Side-chain replacements in a minibinder against a Clostridioides difficile protein

The target is a DUF4116 domain-containing protein from Clostridioides difficile.

Target sequence: EAVRQNGLSLRYIKVQTEEICIEAVKRNGYALRFVKLDELSKEQFDEICIEAIHKSPCILQYIENQTEEMCLEAVRRDGKVLKDVENQTEKVCLEAINENPLSFYSIRLKEVKFSKKNLFKIYIKLIKYKLF

Starting binder sequence: SSLLEKIEEKIEEYPDDPEADFEETIKELIEIIKESKDPRELGKQALQVVAKKIIERYEDKEDIASLILKLIDLLLKYKNNPTVKQIIEAAKEL

Backbone model:
């Protein structure tokens, strides 16, 4: 109940269930920092992270073990979050660019292996975006 | 030789140093496109050729990105030029 009113009250909950954590992060994604990892399975924590990302995509920057699903969900909601993706794969980069072509400037080009065909498509899309 | 071949030759003449002055190359490409019976269609083809040649020439993707962004900036700089207007409109068809 208090968690539904103020997600940050999760800080004071001694027994954290997955449901309590989900309600907290739905209210305020930054409540994620108060989630006690030793009380949850990896699968439960990943689900809580996904819900935190749905609420606040930028919370991705505070997640140490980013899954591909977390990265995809984040960039689909806000392509500029690409700057906070630790493992920038071609798939994640393309999803970010589809959401927001300005995500291009967040790509660490030396780290991402783009096919030449996809790189050409990205540059054509950027040309169209910038000229219009 | 065709005007498209002239465009290919001009971009090949651009120095290997990606920081070399790209503006003269772009100005010359604009003049070649101006000579066409259909500057809009040649302009569309030129955008594709230039992007392809840059991507093929350089290994450093940041150098590639820099040159593509310089191309865009130069097109915007000369956007009031009638030939450049046709190139920009042709970009919509890509």
């Amino acid at each position: 109940e208090a968690v539904r009113q103020n997600g940050l009250s999760l800080r004071y909950i001694k027994v954290q269930t997955e449901e309590i954590c989900i309600e907290a992060v739905k209210r305020n994604g930054y409540a994620l920092r108060f989630v006690k990892l030793d009380e949850l399975s990896k699968e439960q924590f990943d689900e809580i992270c996904i819900e935190a990302i749905h609420k606040s995509p930028c919370i991705l920057q505070y997640i140490e073990n980013q899954t591909e699903e977390m990265c995809l969900e984040a960039v689909r909601r806000d392509g500029k979050v690409l700057k906070d993706v630790e493992n920038q794969t071609e798939k994640v980069c393309l999803e970010a660019i589809n959401e927001n072509p300005l995500s291009f400037y967040s790509i660490r080009l030396k780290e991402v292996k783009f096919s030449k065909k996809n790189l050409f498509k990205i540059y054509i899309k950027l040309i169209k975006y910038k000229l219009f | 030789s065709s005007l498209l071949e002239k465009i290919e030759e001009k971009i090949e003449e651009y120095p290997d140093d990606p920081e070399a002055d790209f503006e003269e190359t772009i100005k010359e490409l604009i003049e070649i496109i101006k000579e066409s019976k259909d500057p809009r269609e040649l302009g569309k083809q030129a955008l594709q050729v230039v992007a392809k040649k840059i991507i093929e020439r350089y290994e450093d993707k940041e150098d590639i990105a820099s040159l593509i962004l310089k191309l865009i900036d130069l097109l915007l700089k000369y956007k009031n030029n009638p030939t450049v207007k046709q190139i920009i409109e042709a970009a919509k068809e890509l």

Every structure and outcome here is a model's prediction, and none has been verified by experiment.

Problem: Leu29, in the binder's second helix, has no steady contact with the target. Can the p.Leu29Ile variant out-bind the starting design?

Solution: Yes, it is predicted to, and it becomes the parent sequence, the design to beat. Ile29 also stays off the target, so contacts do not explain the gain.

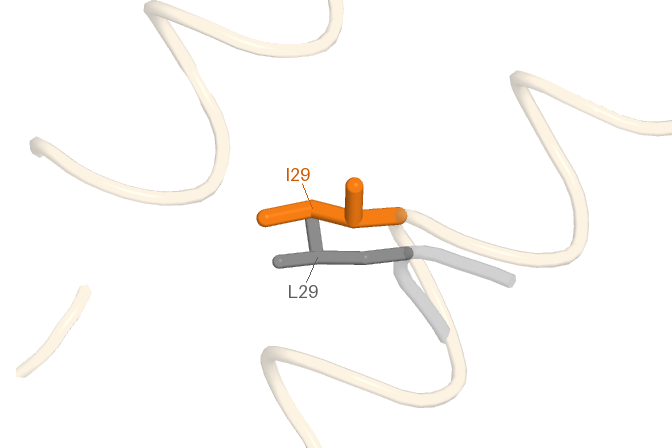
The p.Leu29Ile site, with no target residue near enough to draw; close-ups show old side chains gray, new ones orange and target residues blue. In every panel, a dashed line is a polar contact in that particular model; only those that persist from model to model count as bonds in the text.

Problem: Binder Ala51, in helix 3, rests on target Phe120, while Glu89, in helix 5, has no steady partner. True or false: p.Ala51Thr with p.Glu89Tyr would cost some binding.

Solution: False; predicted binding improves, and both replacements enter the parent sequence. Thr51 reaches target Ile124 as well as Phe120. Tyr89 only grazes target Phe132, which binder Ile88 no longer touches. This variant alone cannot apportion the credit.

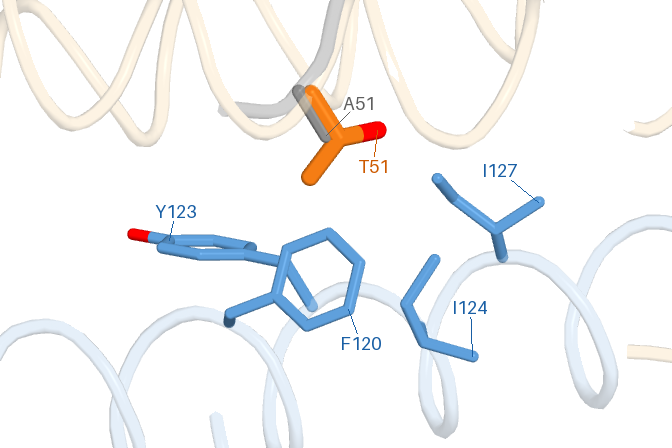
p.Ala51Thr beside target Phe120, Tyr123, Ile124 and Ile127.

Problem: Binder Lys61, in helix 4, lies against target loop residues Leu109 and Phe114. Would p.Lys61Asp be preferred over the parent sequence?

Solution: No; neither is predicted to bind better, so Lys61 stays. The shorter aspartate keeps only Leu109. The tie suggests that a positive charge is not essential here.

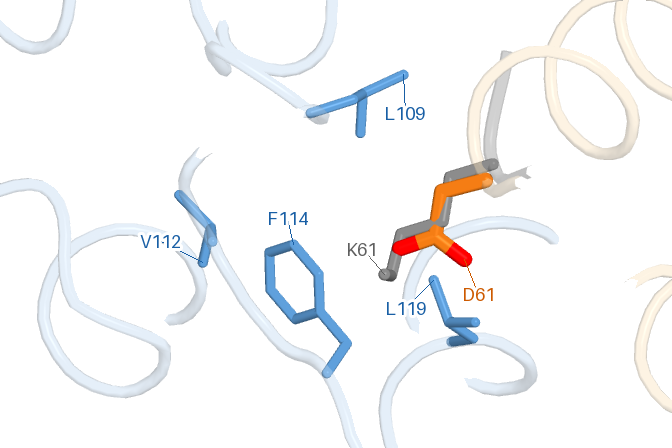
p.Lys61Asp beside target Leu109, Val112, Phe114 and Leu119.

Problem: Binder Ile68, in helix 4, meets target Tyr123 and Ile127. Can p.Ile68Val out-bind the parent sequence?

Solution: No, it ties in the model and is not kept. Valine holds both contacts, so the carbon it lacks seems dispensable.

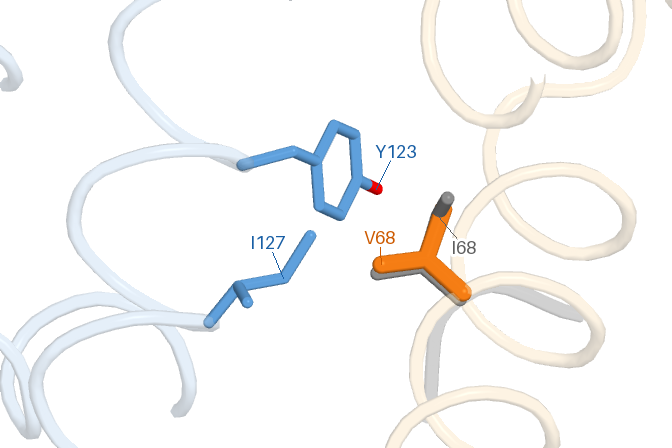
p.Ile68Val beside target Tyr123 and Ile127.

Problem: Binder Glu62, in helix 4, touches target Lys110. The binder's terminal Leu94 leans on target Ile124 and Lys128, with a backbone hydrogen bond to the latter. True or false: p.Glu62Tyr with p.Leu94Phe would weaken binding.

Solution: True; the predicted loss is large, and both are discarded. Tyr62 finds no steady partner, and Phe94 keeps only Ile124. Removing an acid beside a lysine may hurt, as may the bulkier terminus, but the effects cannot be separated.

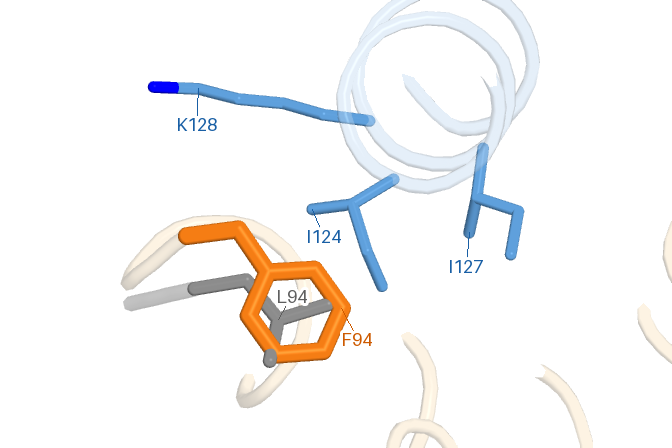
p.Leu94Phe beside target Ile124, Ile127 and Lys128.

Problem: Binder Tyr89 just brushes target Phe132. Would the reversion p.Tyr89Glu be preferred over the parent sequence?

Solution: No; the model favors neither, and Tyr89 remains. Glutamate brushes Phe132 too, and binder Ile88 regains that contact. Since the tyrosine is dispensable, the earlier gain probably comes from Thr51 extending its reach across a hydrophobic patch.

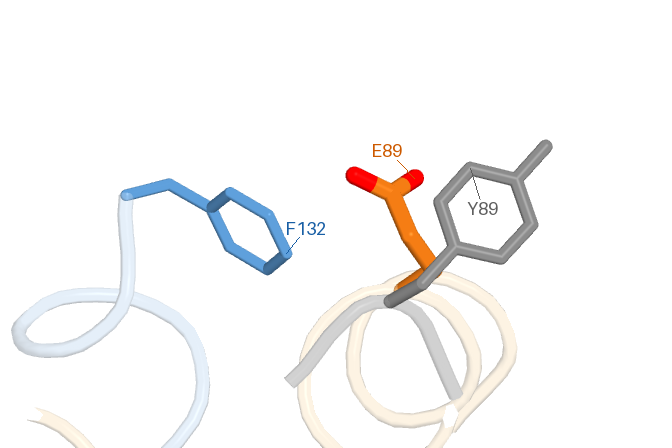
p.Tyr89Glu beside target Phe132.

Problem: Binder Ile68 still sits against target Tyr123 and Ile127. Can p.Ile68Phe out-bind the parent sequence?

Solution: No, it falls short in the prediction and is dropped. Phe68 touches only Tyr123, and binder Lys61 leaves target Leu109. The ring may be too bulky for a site where valine suffices.

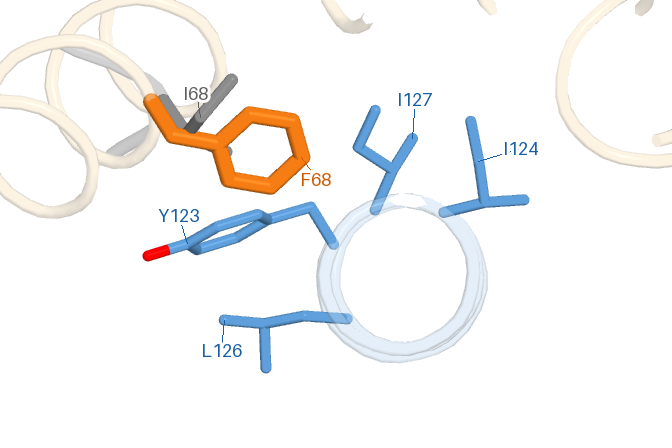
p.Ile68Phe beside target Tyr123, Ile124, Leu126 and Ile127.

Problem: Binder Ile72, in helix 4, contacts target Leu126, Ile127 and Lys130, and Ile88, in helix 5, contacts target Leu131. True or false: p.Ile72Leu with p.Ile88Val would cost some binding.

Solution: True; predicted binding falls sharply, and neither is kept. Leu72 trades Leu126 for Leu131, while Val88 adds target Phe132. Both remain hydrophobic, so shape probably matters at one or both sites.

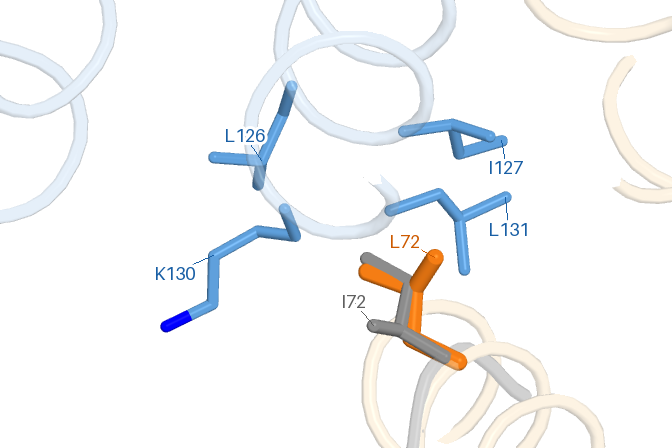
p.Ile72Leu beside target Leu126, Ile127, Lys130 and Leu131.

Problem: Binder Lys61 rests on target Leu109 and Phe114. Would p.Lys61Gln be preferred over the parent sequence?

Solution: Yes, it binds better in the model, and Gln61 joins the parent sequence. It hydrogen-bonds to the backbone of target Leu109, Val112 and Phe114 and touches Lys113. An amide can both donate and accept hydrogen bonds, which likely suits the loop's exposed backbone. The gain comes even though binder Ala65 leaves target Tyr123 and Leu94 loses its bond to target Lys128.

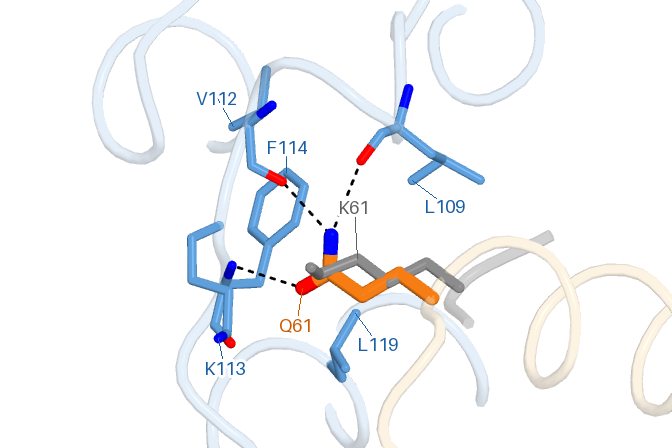
p.Lys61Gln beside target Leu109, Val112, Lys113, Phe114 and Leu119.

Problem: Binder Ile55, in helix 3, nestles among target Lys116, Leu119, Phe120 and Tyr123. Can p.Ile55Ala out-bind the parent sequence?

Solution: No, its predicted binding is weaker, so Ile55 stays. Ala55 makes just a backbone hydrogen bond to Lys116, and binder Gln48 loses Phe120. A methyl group probably leaves this hydrophobic site underfilled.

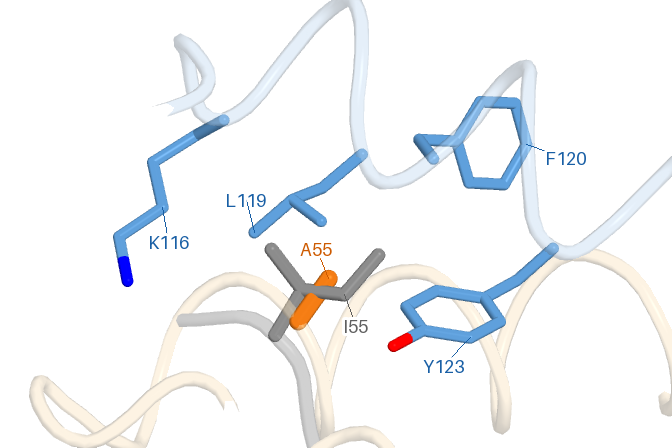
p.Ile55Ala beside target Lys116, Leu119, Phe120 and Tyr123.

Problem: Binder Gln61 bonds to the target loop's backbone, and Glu62 now touches target Leu109 and Lys110. True or false: p.Gln61Glu with p.Glu62Asp would weaken binding.

Solution: True, binding is lost in the model, and the pair is set aside. Glu61 only skims the loop and its neighbors, while Asp62 leaves Leu109 and forms a salt bridge with Lys110. That bridge apparently cannot offset what is given up.

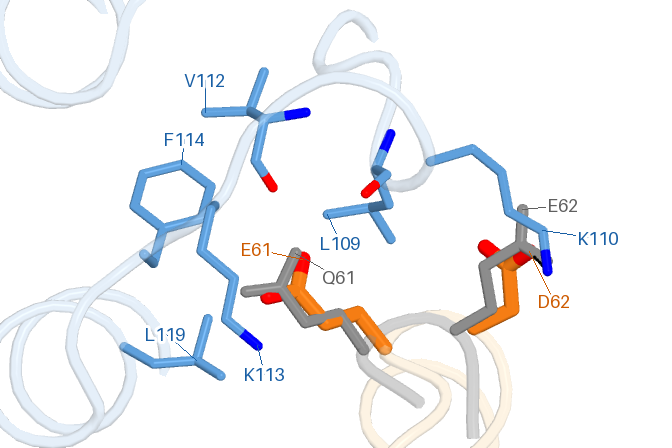
p.Gln61Glu and p.Glu62Asp beside target Leu109, Lys110, Val112, Lys113, Phe114 and Leu119.

Problem: Binder Glu56, in helix 3, makes a backbone hydrogen bond to target Lys116, and Ile68 meets target Tyr123 and Ile127. Would p.Glu56Met with p.Ile68Leu be preferred over the parent sequence?

Solution: No; they are predicted to bind about equally, and the parent sequence stands. Met56 lies against Lys116, and Leu68 keeps only Tyr123. New backbone bonds, from binder Ile55 and Tyr58 to Lys116 and from Ala65 to Tyr123, may compensate. The tie also suggests that losing Ile127 does not fully explain the phenylalanine result.

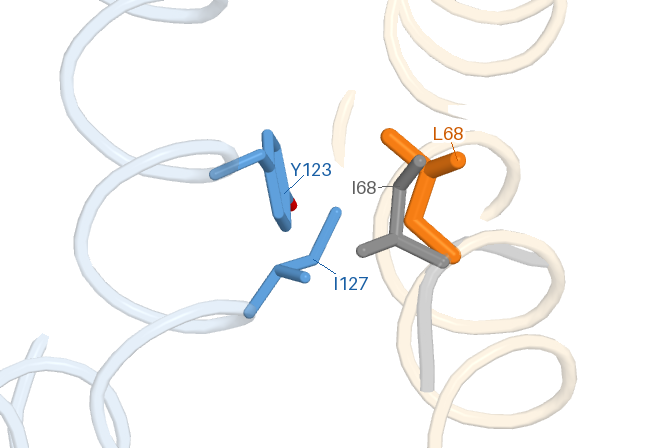
p.Ile68Leu beside target Tyr123 and Ile127.

Problem: With Gln61 in place, binder Ile68 retains target Tyr123 and Ile127. Can p.Ile68Val out-bind this parent sequence?

Solution: No, the model again gives a tie, and Ile68 stays. Valine preserves both contacts, supporting a tolerance for modest aliphatic side chains.

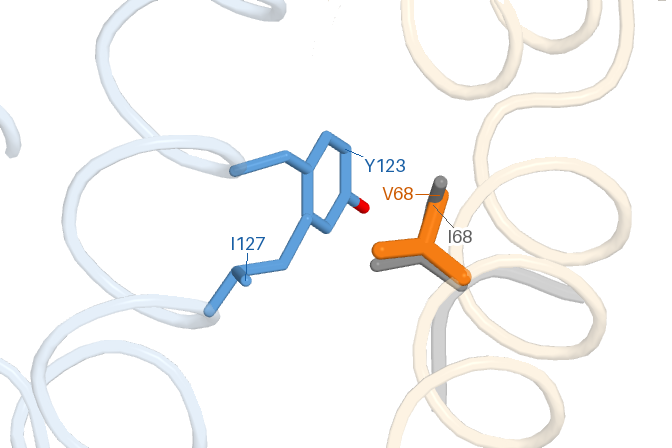
p.Ile68Val in the Gln61 binder, beside target Tyr123 and Ile127.

Problem: Binder Glu62 touches target Leu109 and Lys110, and Ala91, in helix 5, touches target Leu131. True or false: p.Glu62Ala with p.Ala91Ile would cost some binding.

Solution: True; predicted binding drops, and neither is carried forward. Ala62 scarcely reaches Leu109. Ile91 adds target Ile127 and Lys128, but binder Thr51 loses target Ile124. The missing glutamate, crowding by the isoleucine, or both could be responsible.

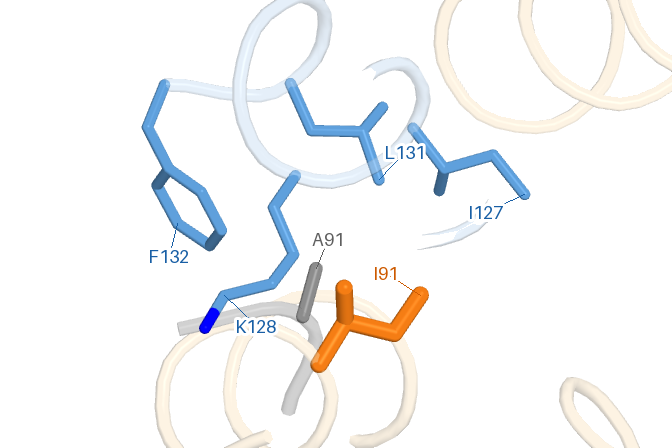
p.Ala91Ile beside target Ile127, Lys128, Leu131 and Phe132.

Problem: Binder Glu93, in helix 5, has no lasting target contact. Would p.Glu93Asp be preferred over the parent sequence?

Solution: No; the prediction is level, and Glu93 stays. Aspartate keeps the charge and also remains off the target, which probably explains the tie.

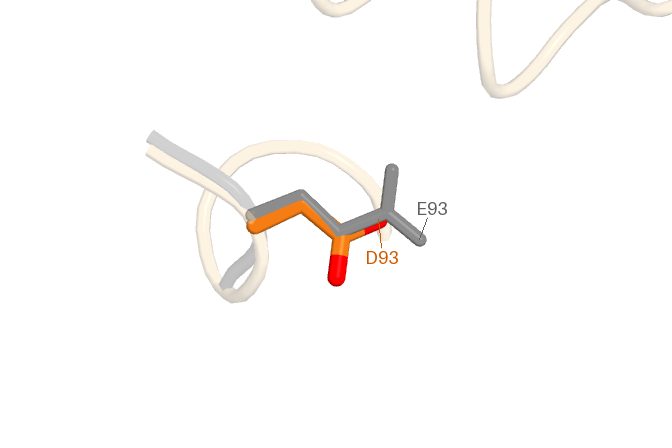
The p.Glu93Asp site, with no target residue near enough to draw.

Problem: Binder Gln48, in helix 3, lies against target Phe120. Can p.Gln48Tyr out-bind the parent sequence?

Solution: No, it is predicted to tie and is not adopted. Tyr48 touches both Phe120 and target Ile124. Binder Thr51 already covers these, so the ring may add little.

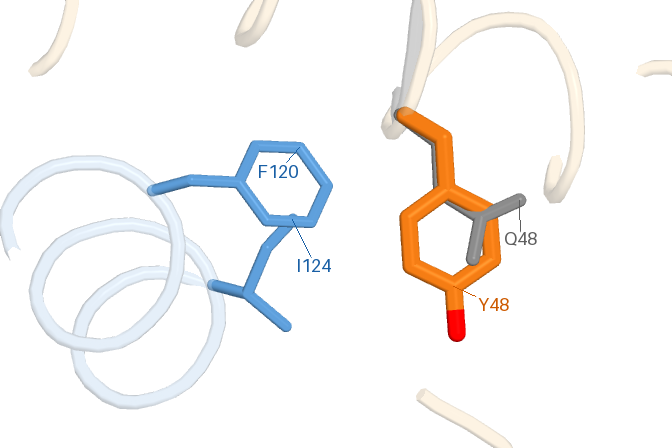
p.Gln48Tyr beside target Phe120 and Ile124.

Problem: Binder Gln61 hydrogen-bonds to the backbone of target Leu109, Val112 and Phe114. True or false: p.Gln61Glu alone would weaken binding.

Solution: True; the model shows a loss, so Gln61 stays. Glu61 bonds only to Phe114 and touches target Leu119. A carboxylate resembles an amide in shape but cannot donate hydrogen bonds, the likely shortcoming. This replacement could also account for the loss seen alongside p.Glu62Asp.

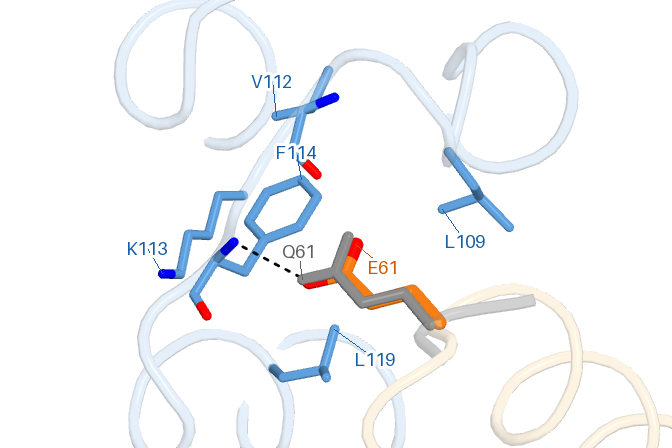
p.Gln61Glu beside target Leu109, Val112, Lys113, Phe114 and Leu119.

Problem: Binder Lys52, in helix 3, rests on target Phe120, and Gln61 bonds to the target loop. Would p.Lys52Met with p.Gln61Leu be preferred over the parent sequence?

Solution: No, the parent sequence is predicted to bind better and is retained. Met52 keeps Phe120. Leu61 contacts target Leu109, Phe114 and Leu119 but forms no hydrogen bonds, the likelier cause, although Met52 is not tested alone.

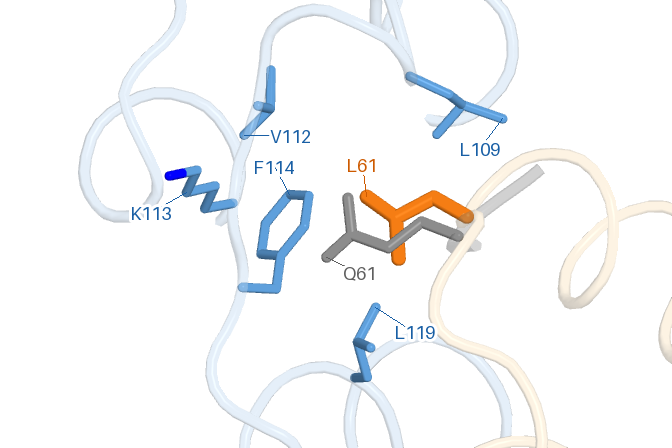
p.Gln61Leu beside target Leu109, Val112, Lys113, Phe114 and Leu119.

Problem: Binder Ile64, in helix 4, sits against target Tyr123. Can p.Ile64Trp out-bind the parent sequence?

Solution: No, it falls far short in the model and is discarded. Trp64 meets target Leu119 instead. Binder Thr51 loses target Ile124, and binder Lys52 and Ile55 lose target Phe120. The large ring probably pushes helix 3 out of position.

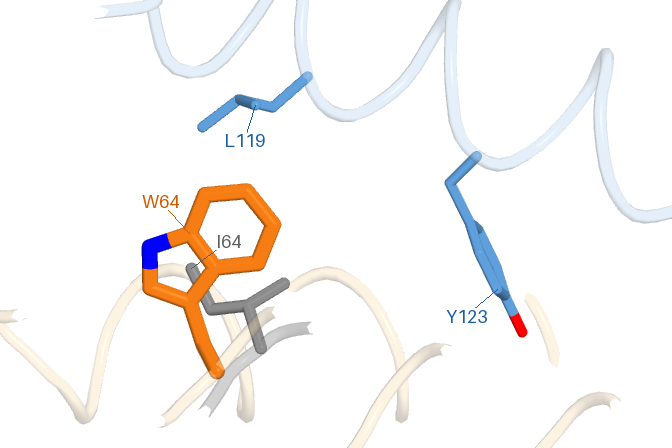
p.Ile64Trp beside target Leu119 and Tyr123.

The best design carries p.Leu29Ile, p.Ala51Thr, p.Lys61Gln and p.Glu89Tyr. It is predicted to bind far better than the starting design, with a confidently modelled interface.

Final binder sequence: SSLLEKIEEKIEEYPDDPEADFEETIKEIIEIIKESKDPRELGKQALQVVTKKIIERYEDQEDIASLILKLIDLLLKYKNNPTVKQIIYAAKEL

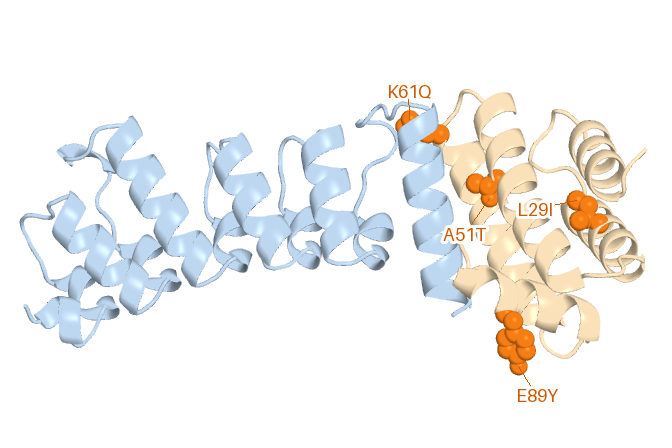
The final complex, with the target pale blue, the binder pale orange and side chains that differ from the start as orange spheres.

What does this target want? The predictions favor aliphatic side chains fitted to the helical face that runs from target Leu119 to Leu131. On the binder, that means isoleucine at 55 and 64, isoleucine or valine at 68, and probably threonine at 51. Binder Ile72 and Ile88, changed only together, are safest kept, as are the untested Leu75 and Leu76 against target Leu131.

At the target's loop, the predictions favor glutamine at binder position 61, whose amide pairs with the backbone. Glutamate at 62, beside target Lys110, is a sensible default, though it is never replaced alone. Isoleucine is favored at binder position 29 for reasons the contacts do not reveal, while 48, 89 and 93 tolerate the changes tried.

The predictions argue against large rings at binder positions 64 and 68, alanine at 55, and giving up the amide at 61. They also warn that extra contacts, even a salt bridge, need not make a better design.